# Editing a nanobody against a Legionellales antitoxin-domain protein

Target sequence: MNISENIQPRKNLVLTKAFCNLAKFYSLTGKDIKHITGISEAGFTRLNQGVKFISPDTKEGEMALLLLRVYRSLNSLVGNNHEKAKRWLNSRNQYFKKTPLEEMATVAGLVSVVNYLDAMRGKL

Starting nanobody: EVQLVESGGGLVQPGGSLRLSCAASGRTNGFLSEAWFRQAPGQEREFVAGILLQLDVTLYADSVRGRFTNSRDNSKNTLYLQMNSLRAEDTAVYYCAAIRMERDSENGRIKLTEYWGQGTLVTVSS

Modelled complex:
């Protein structure tokens, strides 16, 4: 491990912690993370161990930011009820014609889920 | 098309109870949310209670929390508002509303359509 080469701004540490917490709260597996963000299963393990950090300047970092946006929107709607959020992510959604988790496995699908949740927050 | 019909309004004494119904018919698949609003004379329409159908989240205005219960019979496509411990300030026309979310077939963007019932009058008076 080379921590001195990965000395990061406070932003990258905060981002990495938020991302790992999101994965824990929603019970996302290393496979889920890989399918959504492109971060390898080994890379995700290193993020959880605190020996790797996410940079928003990478493609994987941009996907992680989009997933964090999904988390913040969904968590706001369910009032921190992670069980309701997990149920939604894993239930077939008529708009997507699949589960939101499956929809997020492509870049276009991840953006679609962000837009769906943004629309929902504006209509109640 | 989609039609929402409220019923169950009437005159009731303070402390009394009423149960409002909203029967939905037509193309009701794809509803994102359903809600009750109310409007007293000279006031703006205000939110009372609602449900985010896909999330199974029920929301209440602070003024009715603990007194009103929002529920749904999916087999009848009917939304209910059980109103208990009614007060004079609950006097209003109560409206049922629903939001449909679908993709616009021409451009793929989100299309939101609002549907409203015609209202049912609730009067709470001695």
């Amino acid at each position: 491990m080379n921590i001195s080469e990965n000395i990061q701004p406070r932003k990258n540490l905060v981002l990495t912690k938020a991302f790992c917490n999101l994965a824990k709260f929603y019970s996302l597996t290393g496979k889920d993370i890989k399918h959504i963000t492109g971060i390898s299963e080994a890379g995700f393990t290193r993020l959880n161990q605190g020996v790797k950090f996410i940079s928003p300047d990478t493609k994987e970092g941009e996907m992680a930011l989009l997933l964090l946006r999904v988390y913040r929107s969904l968590n706001s709607l369910v009032g921190n009820n992670h069980e309701k959020a997990k149920r939604w992510l894993n239930s077939r959604n008529q708009y997507f014609k699949k589960t939101p988790l499956e929809e997020m496995a492509t870049v276009a699908g991840l953006v679609s889920v962000v837009n769906y949740l943004d629309a929902m927050r504006g209509k109640l | 098309e989609v039609q929402l019909v409220e019923s169950g309004g009437g005159l009731v004494q303070p402390g009394g109870s009423l149960r409002l119904s909203c029967a939905a018919s037509g193309r009701t698949n794809g509803f994102l949310s359903e809600a009750w609003f109310r409007q007293a004379p000279g006031q703006e329409r205000e939110f009372v209670a609602g449900i985010l159908l896909q999330l199974d989240v029920t929301l209440y205005a602070d003024s009715v929390r603990g007194r009103f219960t929002n529920s749904r019979d999916n087999s009848k496509n009917t939304l209910y508002l059980q109103m208990n411990s009614l007060r004079a300030e609950d006097t209003a026309v109560y409206y049922c509303a629903a939001i449909r979310m679908e993709r616009d077939s021409e451009n793929g963007r989100i299309k939101l359509t609002e549907y409203w019932g015609q209202g049912t009058l609730v009067t709470v008076s001695s």

The target is an antitoxin Xre/MbcA/ParS-like toxin-binding domain-containing protein from Legionellales, possibly just one domain. Its site combines helical residues, including Leu77, Val78, Trp88, Tyr116 and Met120, with loops at Asn93–Tyr95 and Gly122–Leu124.

Every structure and binding effect here is computed rather than measured. Numbering runs sequentially along each chain, not by an antibody scheme. Each round edits the binding loops (CDRs) of the current lead, and edits carry forward only when that lead is replaced.

## Round 1: phenylalanine 31 to valine, arginine 103 to lysine

In CDR1, Phe31 has no steady contact, while CDR3's Arg103 rests on target Tyr95. What do smaller side chains do?

Prediction: Computed binding goes down, and the pose is uncertain. Lysine may miss the stacking that arginine's flat tip offers an aromatic ring.

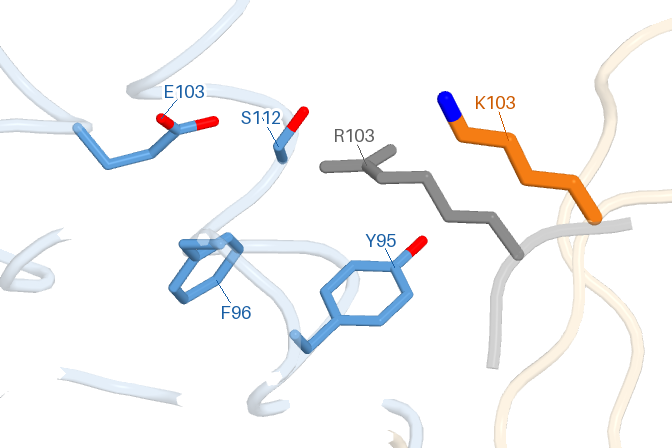
Arginine 103 (gray) to lysine (orange), with target Tyr95, Phe96 and Ser112 in blue. In every panel, a dashed line is a polar contact in that particular model; a bond that most other predictions lack is treated as absent in the text.

## Round 2: leucine 52 to glycine, isoleucine 110 to phenylalanine

CDR2's Leu52 touches target Leu77, Met120 and Leu124, and CDR3's Ile110 meets target Tyr95 and Asn115. What if bulk shifts between them?

Prediction: The variant comes out behind, with no reliable placement. Glycine probably leaves a hydrophobic gap, though either edit could be responsible.

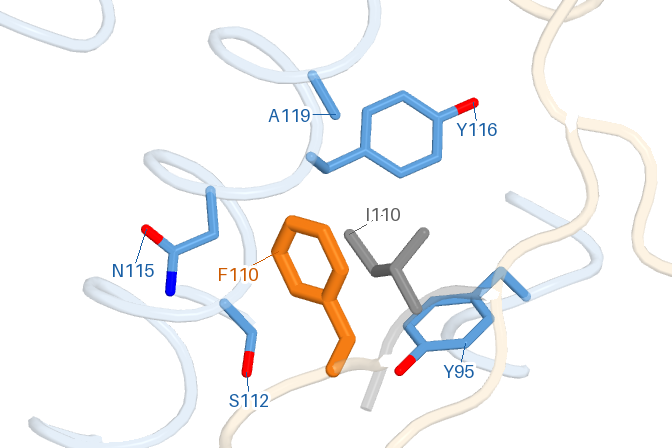
Isoleucine 110 to phenylalanine, near target Tyr95 and Asn115.

## Round 3: phenylalanine 31 to valine, glutamine 54 to asparagine

Binder Phe31 lacks a steady partner, and CDR2's Gln54 grazes target Trp88, Arg92, Asn93 and Tyr116. Does trimming them matter?

Prediction: This is a poorer predicted binder, its pose unresolved. Asparagine may lack reach, or Phe31 may support its own loop.

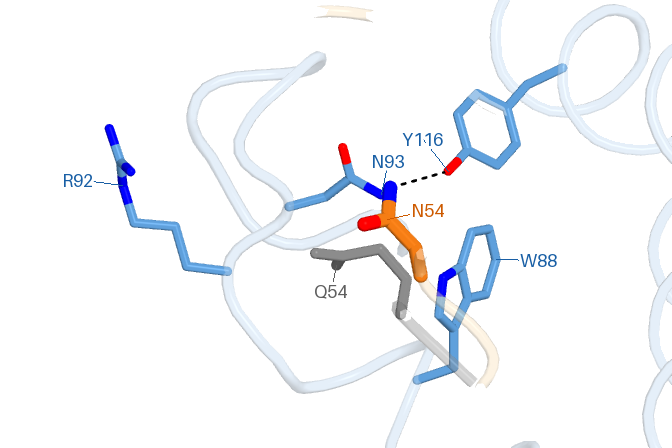
Glutamine 54 to asparagine, near target Trp88, Asn93 and Tyr116.

## Round 4: aspartate 56 to glutamate, leucine 112 to proline

CDR2's Asp56 makes a backbone hydrogen bond to target Lys84, and CDR3's Leu112 lies against target Lys123. How do the replacements fare?

Prediction: They underperform in silico. No dependable pose emerges, but proline could distort CDR3's backbone.

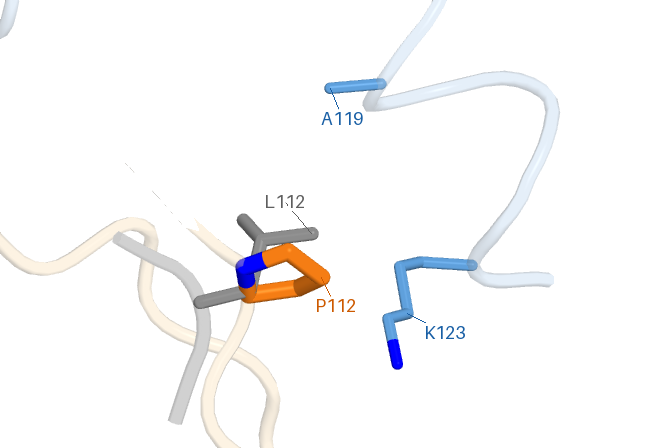
Leucine 112 to proline, overlaid on the earlier pose beside target Ala119 and Lys123.

## Round 5: leucine 52 to valine, leucine 55 to phenylalanine

Together, these CDR2 leucines cover target Leu77, Val78, Trp88, Met120 and Leu124. How do other hydrophobic shapes compare?

Prediction: A weaker binder is expected. Its contacts are uncertain, but shape may matter here alongside hydrophobicity.

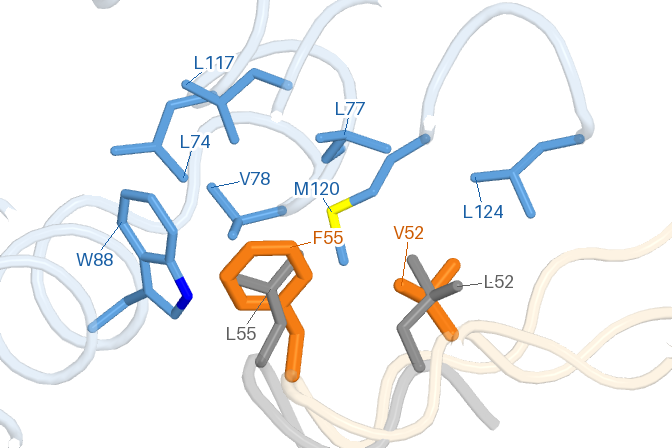
Leucine 52 to valine and leucine 55 to phenylalanine, near target Leu77, Trp88 and Met120.

## Round 6: leucine 32 to phenylalanine, asparagine 107 to threonine

CDR1's Leu32 sits against target Tyr116 and Met120, while CDR3's Asn107 has no lasting contact. What follows from these edits?

Prediction: Computed binding falls, without a settled pose. The ring may be too bulky for leucine's space.

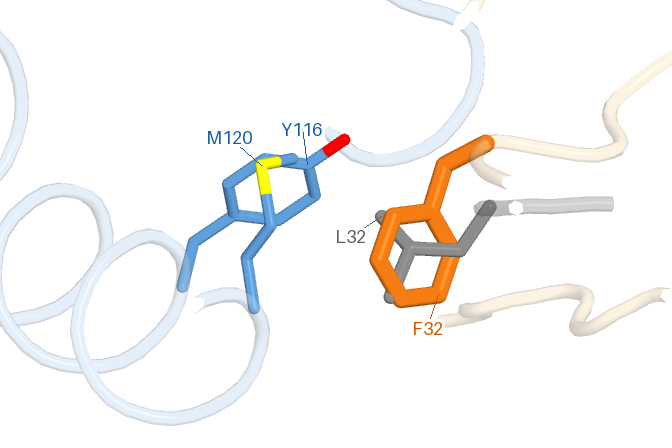
Leucine 32 to phenylalanine, beside target Tyr116 and Met120.

## Round 7: glycine 30 to leucine

CDR1's Gly30 makes a backbone hydrogen bond to target Gln94. What does adding a side chain do?

Prediction: The design comes out ahead and becomes the current lead. Leu30 covers target Gln94 and Tyr95, probably burying surface that glycine cannot. Binder Arg103 gains a hydrogen bond to target Ser112, while binder Ile99 leaves target Lys123.

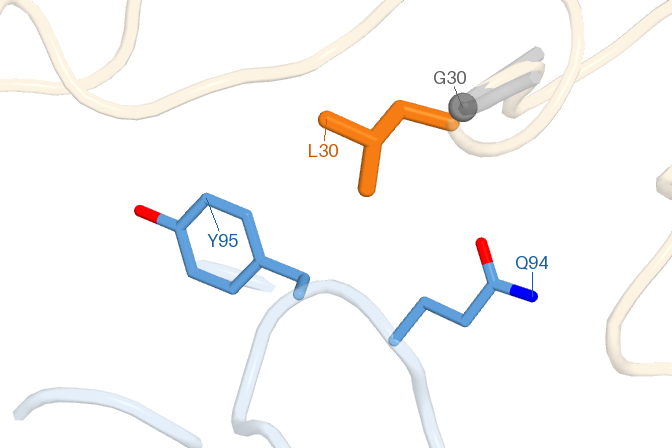
Glycine 30 to leucine, beside target Gln94 and Tyr95.

## Round 8: leucine 32 to tryptophan, leucine 112 to glutamate

These leucines now touch target Met120 and Lys123, respectively. How do a large ring and a negative charge fare?

Prediction: The pair underperforms in silico and cannot be placed reliably. Crowding by tryptophan may outweigh any attraction between glutamate and lysine.

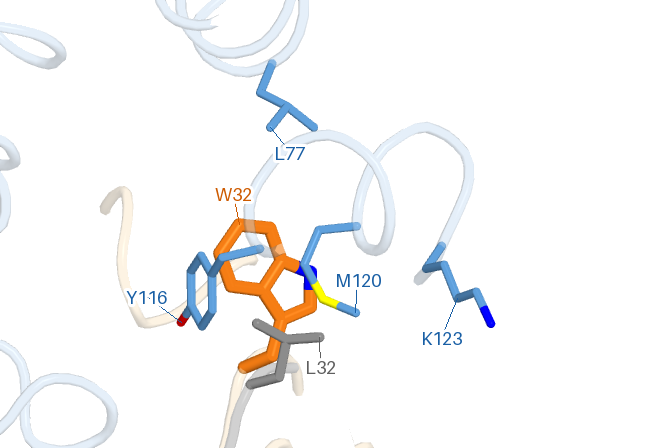
Leucine 32 to tryptophan, near target Tyr116 and Met120.

## Round 9: leucine 55 to lysine, glutamate 102 to methionine

Binder Leu55 nestles among target Leu77, Val78, Trp88 and Met120, and CDR3's Glu102 brushes target Tyr95. What if one gains a charge and the other loses one?

Prediction: Computed binding drops sharply. The pose is unclear, but burying lysine's charge among hydrophobic residues is a likely cost.

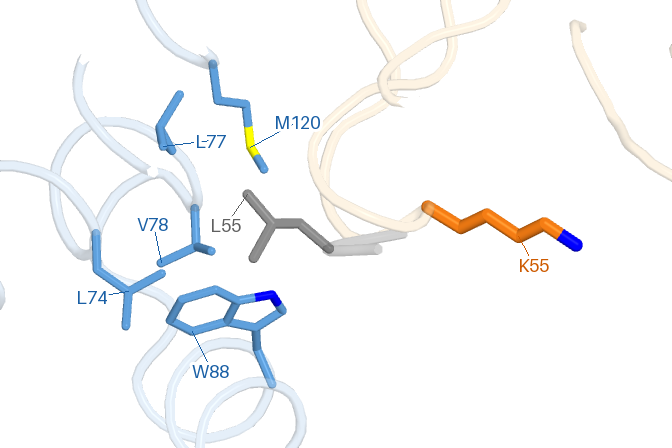
Leucine 55 to lysine, overlaid on the earlier pose among target Leu77, Val78 and Trp88.

## Round 10: leucine 52 to phenylalanine, methionine 101 to serine

Binder Leu52 meets target Met120 and Leu124, while CDR3's Met101 spans target Tyr95, Tyr116 and Ala119. What if the first grows and the second shrinks?

Prediction: A far weaker binder is expected, with no trustworthy pose. Serine may leave a cavity, and phenylalanine may crowd its neighbours.

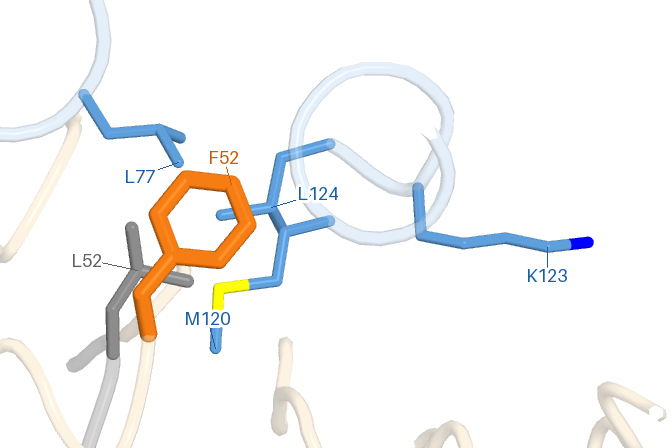
Leucine 52 to phenylalanine, near target Met120 and Leu124.

## Round 11: methionine 101 to tyrosine

Can a ring take over methionine's contacts with target Tyr95, Tyr116 and Ala119?

Prediction: Computed binding goes up, making this the current lead. Tyr101 keeps those partners and hydrogen-bonds to target Tyr116's backbone, suggesting that a polar-tipped ring suits this aromatic patch. Binder Arg103 loses its contacts with target Tyr95 and Ser112.

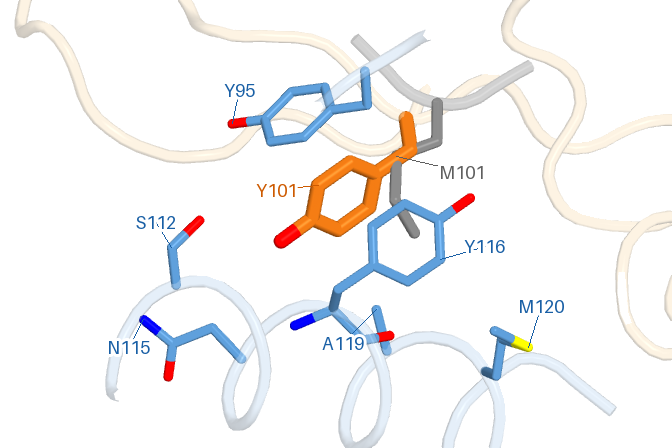
Methionine 101 to tyrosine, among target Tyr95, Tyr116 and Ala119.

## Round 12: tyrosine 101 to methionine, glutamate 106 to arginine

Binder Tyr101 engages target Tyr95, Tyr116 and Ala119, while CDR3's Glu106 has no regular partner. What comes of a reversion plus a charge reversal?

Prediction: The variant falls behind. Met101 lacks the hydrogen bond and the target Ala119 contact, while Arg106 stays unengaged, so the reversion is the likelier cause.

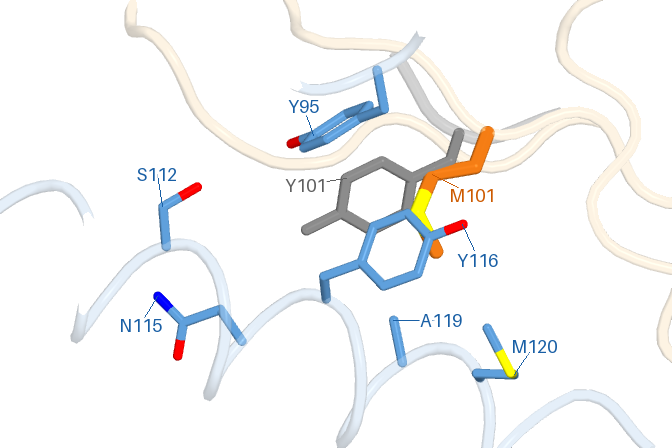
Tyrosine 101 to methionine, among target Tyr95, Tyr116 and Ala119.

## Round 13: leucine 32 to phenylalanine, serine 33 to valine

Binder Leu32 contacts target Tyr116, Ala119 and Met120, and its neighbour Ser33 skims target Lys123 and Leu124. How does a bulkier CDR1 fare?

Prediction: It makes a much poorer predicted binder. Phe32 keeps the same partners and Val33 grazes target Met120, but binder Leu55 loses target Leu74 and Val78. The added bulk may lever CDR2 away.

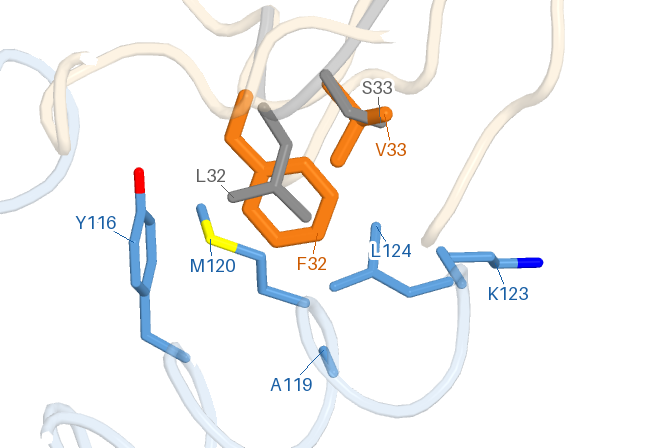
Leucine 32 to phenylalanine and serine 33 to valine, near target Tyr116, Met120 and Leu124.

## Round 14: glutamate 102 to serine, isoleucine 110 to proline

Binder Glu102 just reaches target Tyr95, and binder Ile110 leans on target Asn115. What do less charge and a stiffer backbone bring?

Prediction: The design outperforms in silico and becomes the current lead. Both new residues only brush target Tyr95. Binder Leu52 and Arg103 regain target Met120 and Tyr95, respectively, while binder Tyr101 loses its hydrogen bond. A more favorable CDR3 shape is plausible, but neither edit can be credited alone.

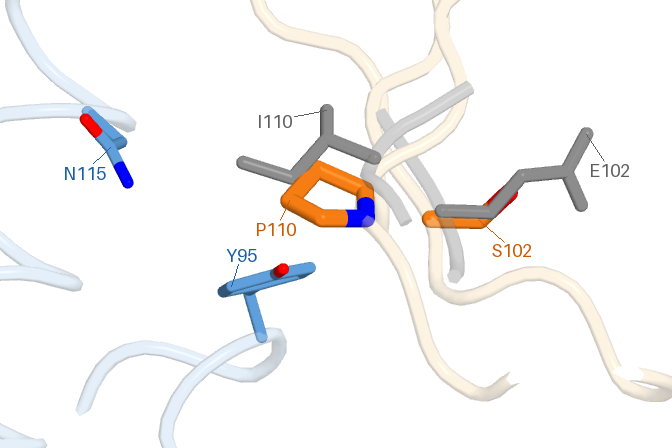
Glutamate 102 to serine and isoleucine 110 to proline, near target Tyr95 and Asn115.

## Round 15: arginine 109 to proline

CDR3's Arg109 has no persistent target contact. What does another proline do?

Prediction: Computed binding holds about level, so the current lead stays. Pro109 also finds no partner, and binder Gln54 loses a hydrogen bond to target Asn93 without apparent cost.

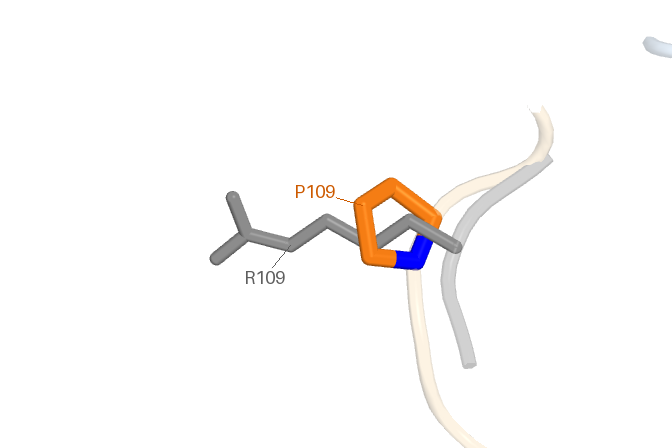
Arginine 109 to proline, with no target residue close enough to draw.

## Round 16: tyrosine 101 to phenylalanine

Binder Tyr101 still lies against target Tyr95, Tyr116 and Ala119. Does its hydroxyl matter?

Prediction: The variant comes out far behind. Phe101 keeps those partners, but binder Leu32 trades target Tyr116 and Ala119 for Lys123, and binder Gln54 loses its bond to target Asn93. The hydroxyl may help seat the nanobody, though it has no hydrogen bond to the target in the current lead, so contacts explain this only partly.

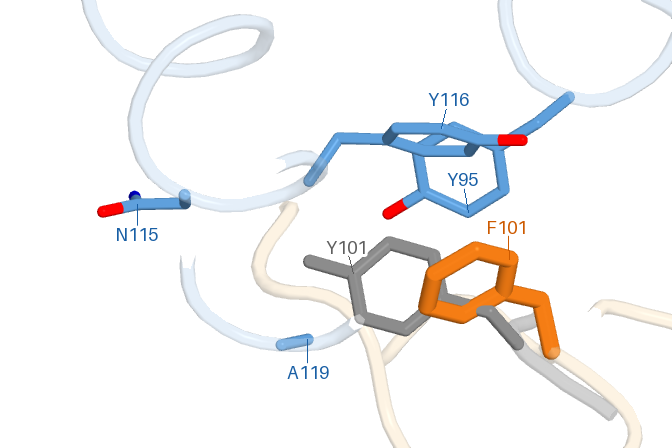
Tyrosine 101 to phenylalanine, among target Tyr95, Tyr116 and Ala119.

## Round 17: leucine 112 to lysine, glutamate 114 to arginine

In CDR3, Leu112 touches target Ala119 and Lys123, and Glu114 forms a salt bridge with that lysine. What if both turn positive?

Prediction: A stronger binder is expected, and it becomes the current lead. Lys112 rests on target Ala119 and hydrogen-bonds to its backbone, while Arg114 bonds to the backbone of target Lys123 and Leu124. Target Leu124 exchanges binder Leu52 and Leu59 for framework Phe37. Exposed backbone oxygens at the target's chain end probably suit these positive donors.

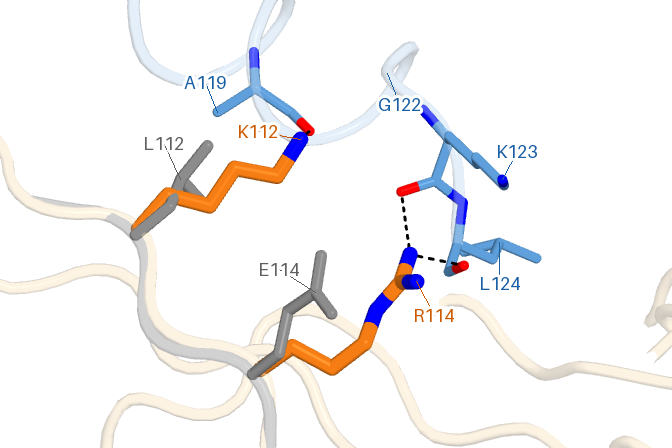
Leucine 112 to lysine and glutamate 114 to arginine, near target Ala119, Lys123 and Leu124.

## Round 18: asparagine 29 to serine

CDR1's Asn29 lightly touches target Gln94. Does a shorter polar residue change anything?

Prediction: The designs roughly tie, and the edit is dropped. Ser29 makes the same glancing contact, probably too peripheral to matter.

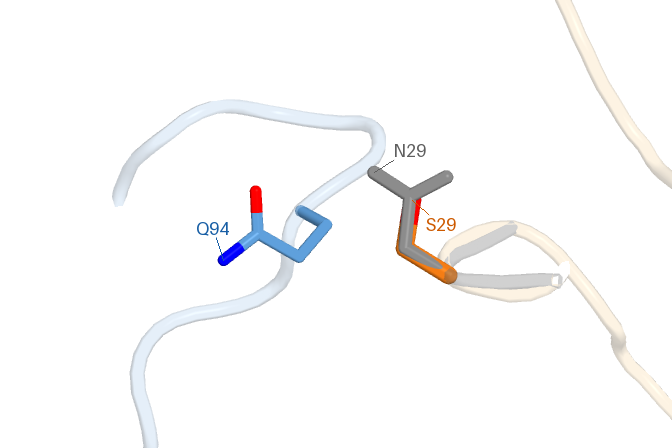
Asparagine 29 to serine, beside target Gln94.

## What does this target want from a binder?

The best design, from round 17, carries the edits of rounds 7, 11, 14 and 17 and is a far better predicted binder than the start.

Final nanobody: EVQLVESGGGLVQPGGSLRLSCAASGRTNLFLSEAWFRQAPGQEREFVAGILLQLDVTLYADSVRGRFTNSRDNSKNTLYLQMNSLRAEDTAVYYCAAIRYSRDSENGRPKKTRYWGQGTLVTVSS

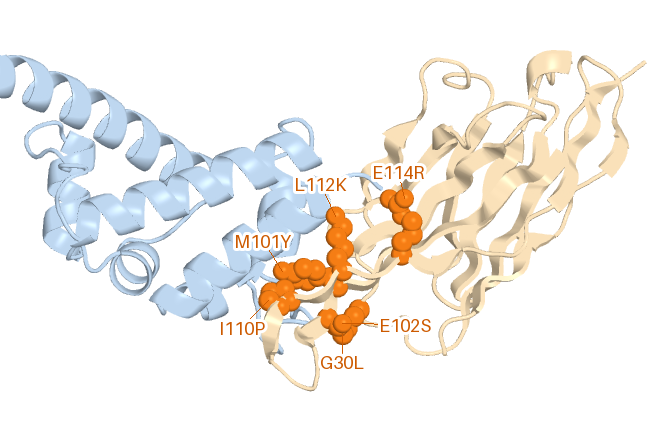
The final complex, with the target pale blue, the binder pale orange and changed side chains as orange spheres.

The predictions favor leucines at binder positions 32, 52 and 55, covering the hydrophobic surface around target Leu77 and Met120, with binder Gln54 hydrogen-bonding to target Trp88, Asn93 and Tyr116. Around target Tyr95, they favor binder Leu30, Arg103 and especially Tyr101 with its hydroxyl, supported by the Ser102–Pro110 pair. At the target's chain end, they favor the long positive pair Lys112 and Arg114, with framework Phe37 and Phe47 against target Leu124.

They argue against phenylalanine at binder position 101 and, less certainly because the edits are paired, against aromatic rings at 32, resizing 52, charge or bulk at 55, valine at 31, and proline or glutamate at 112.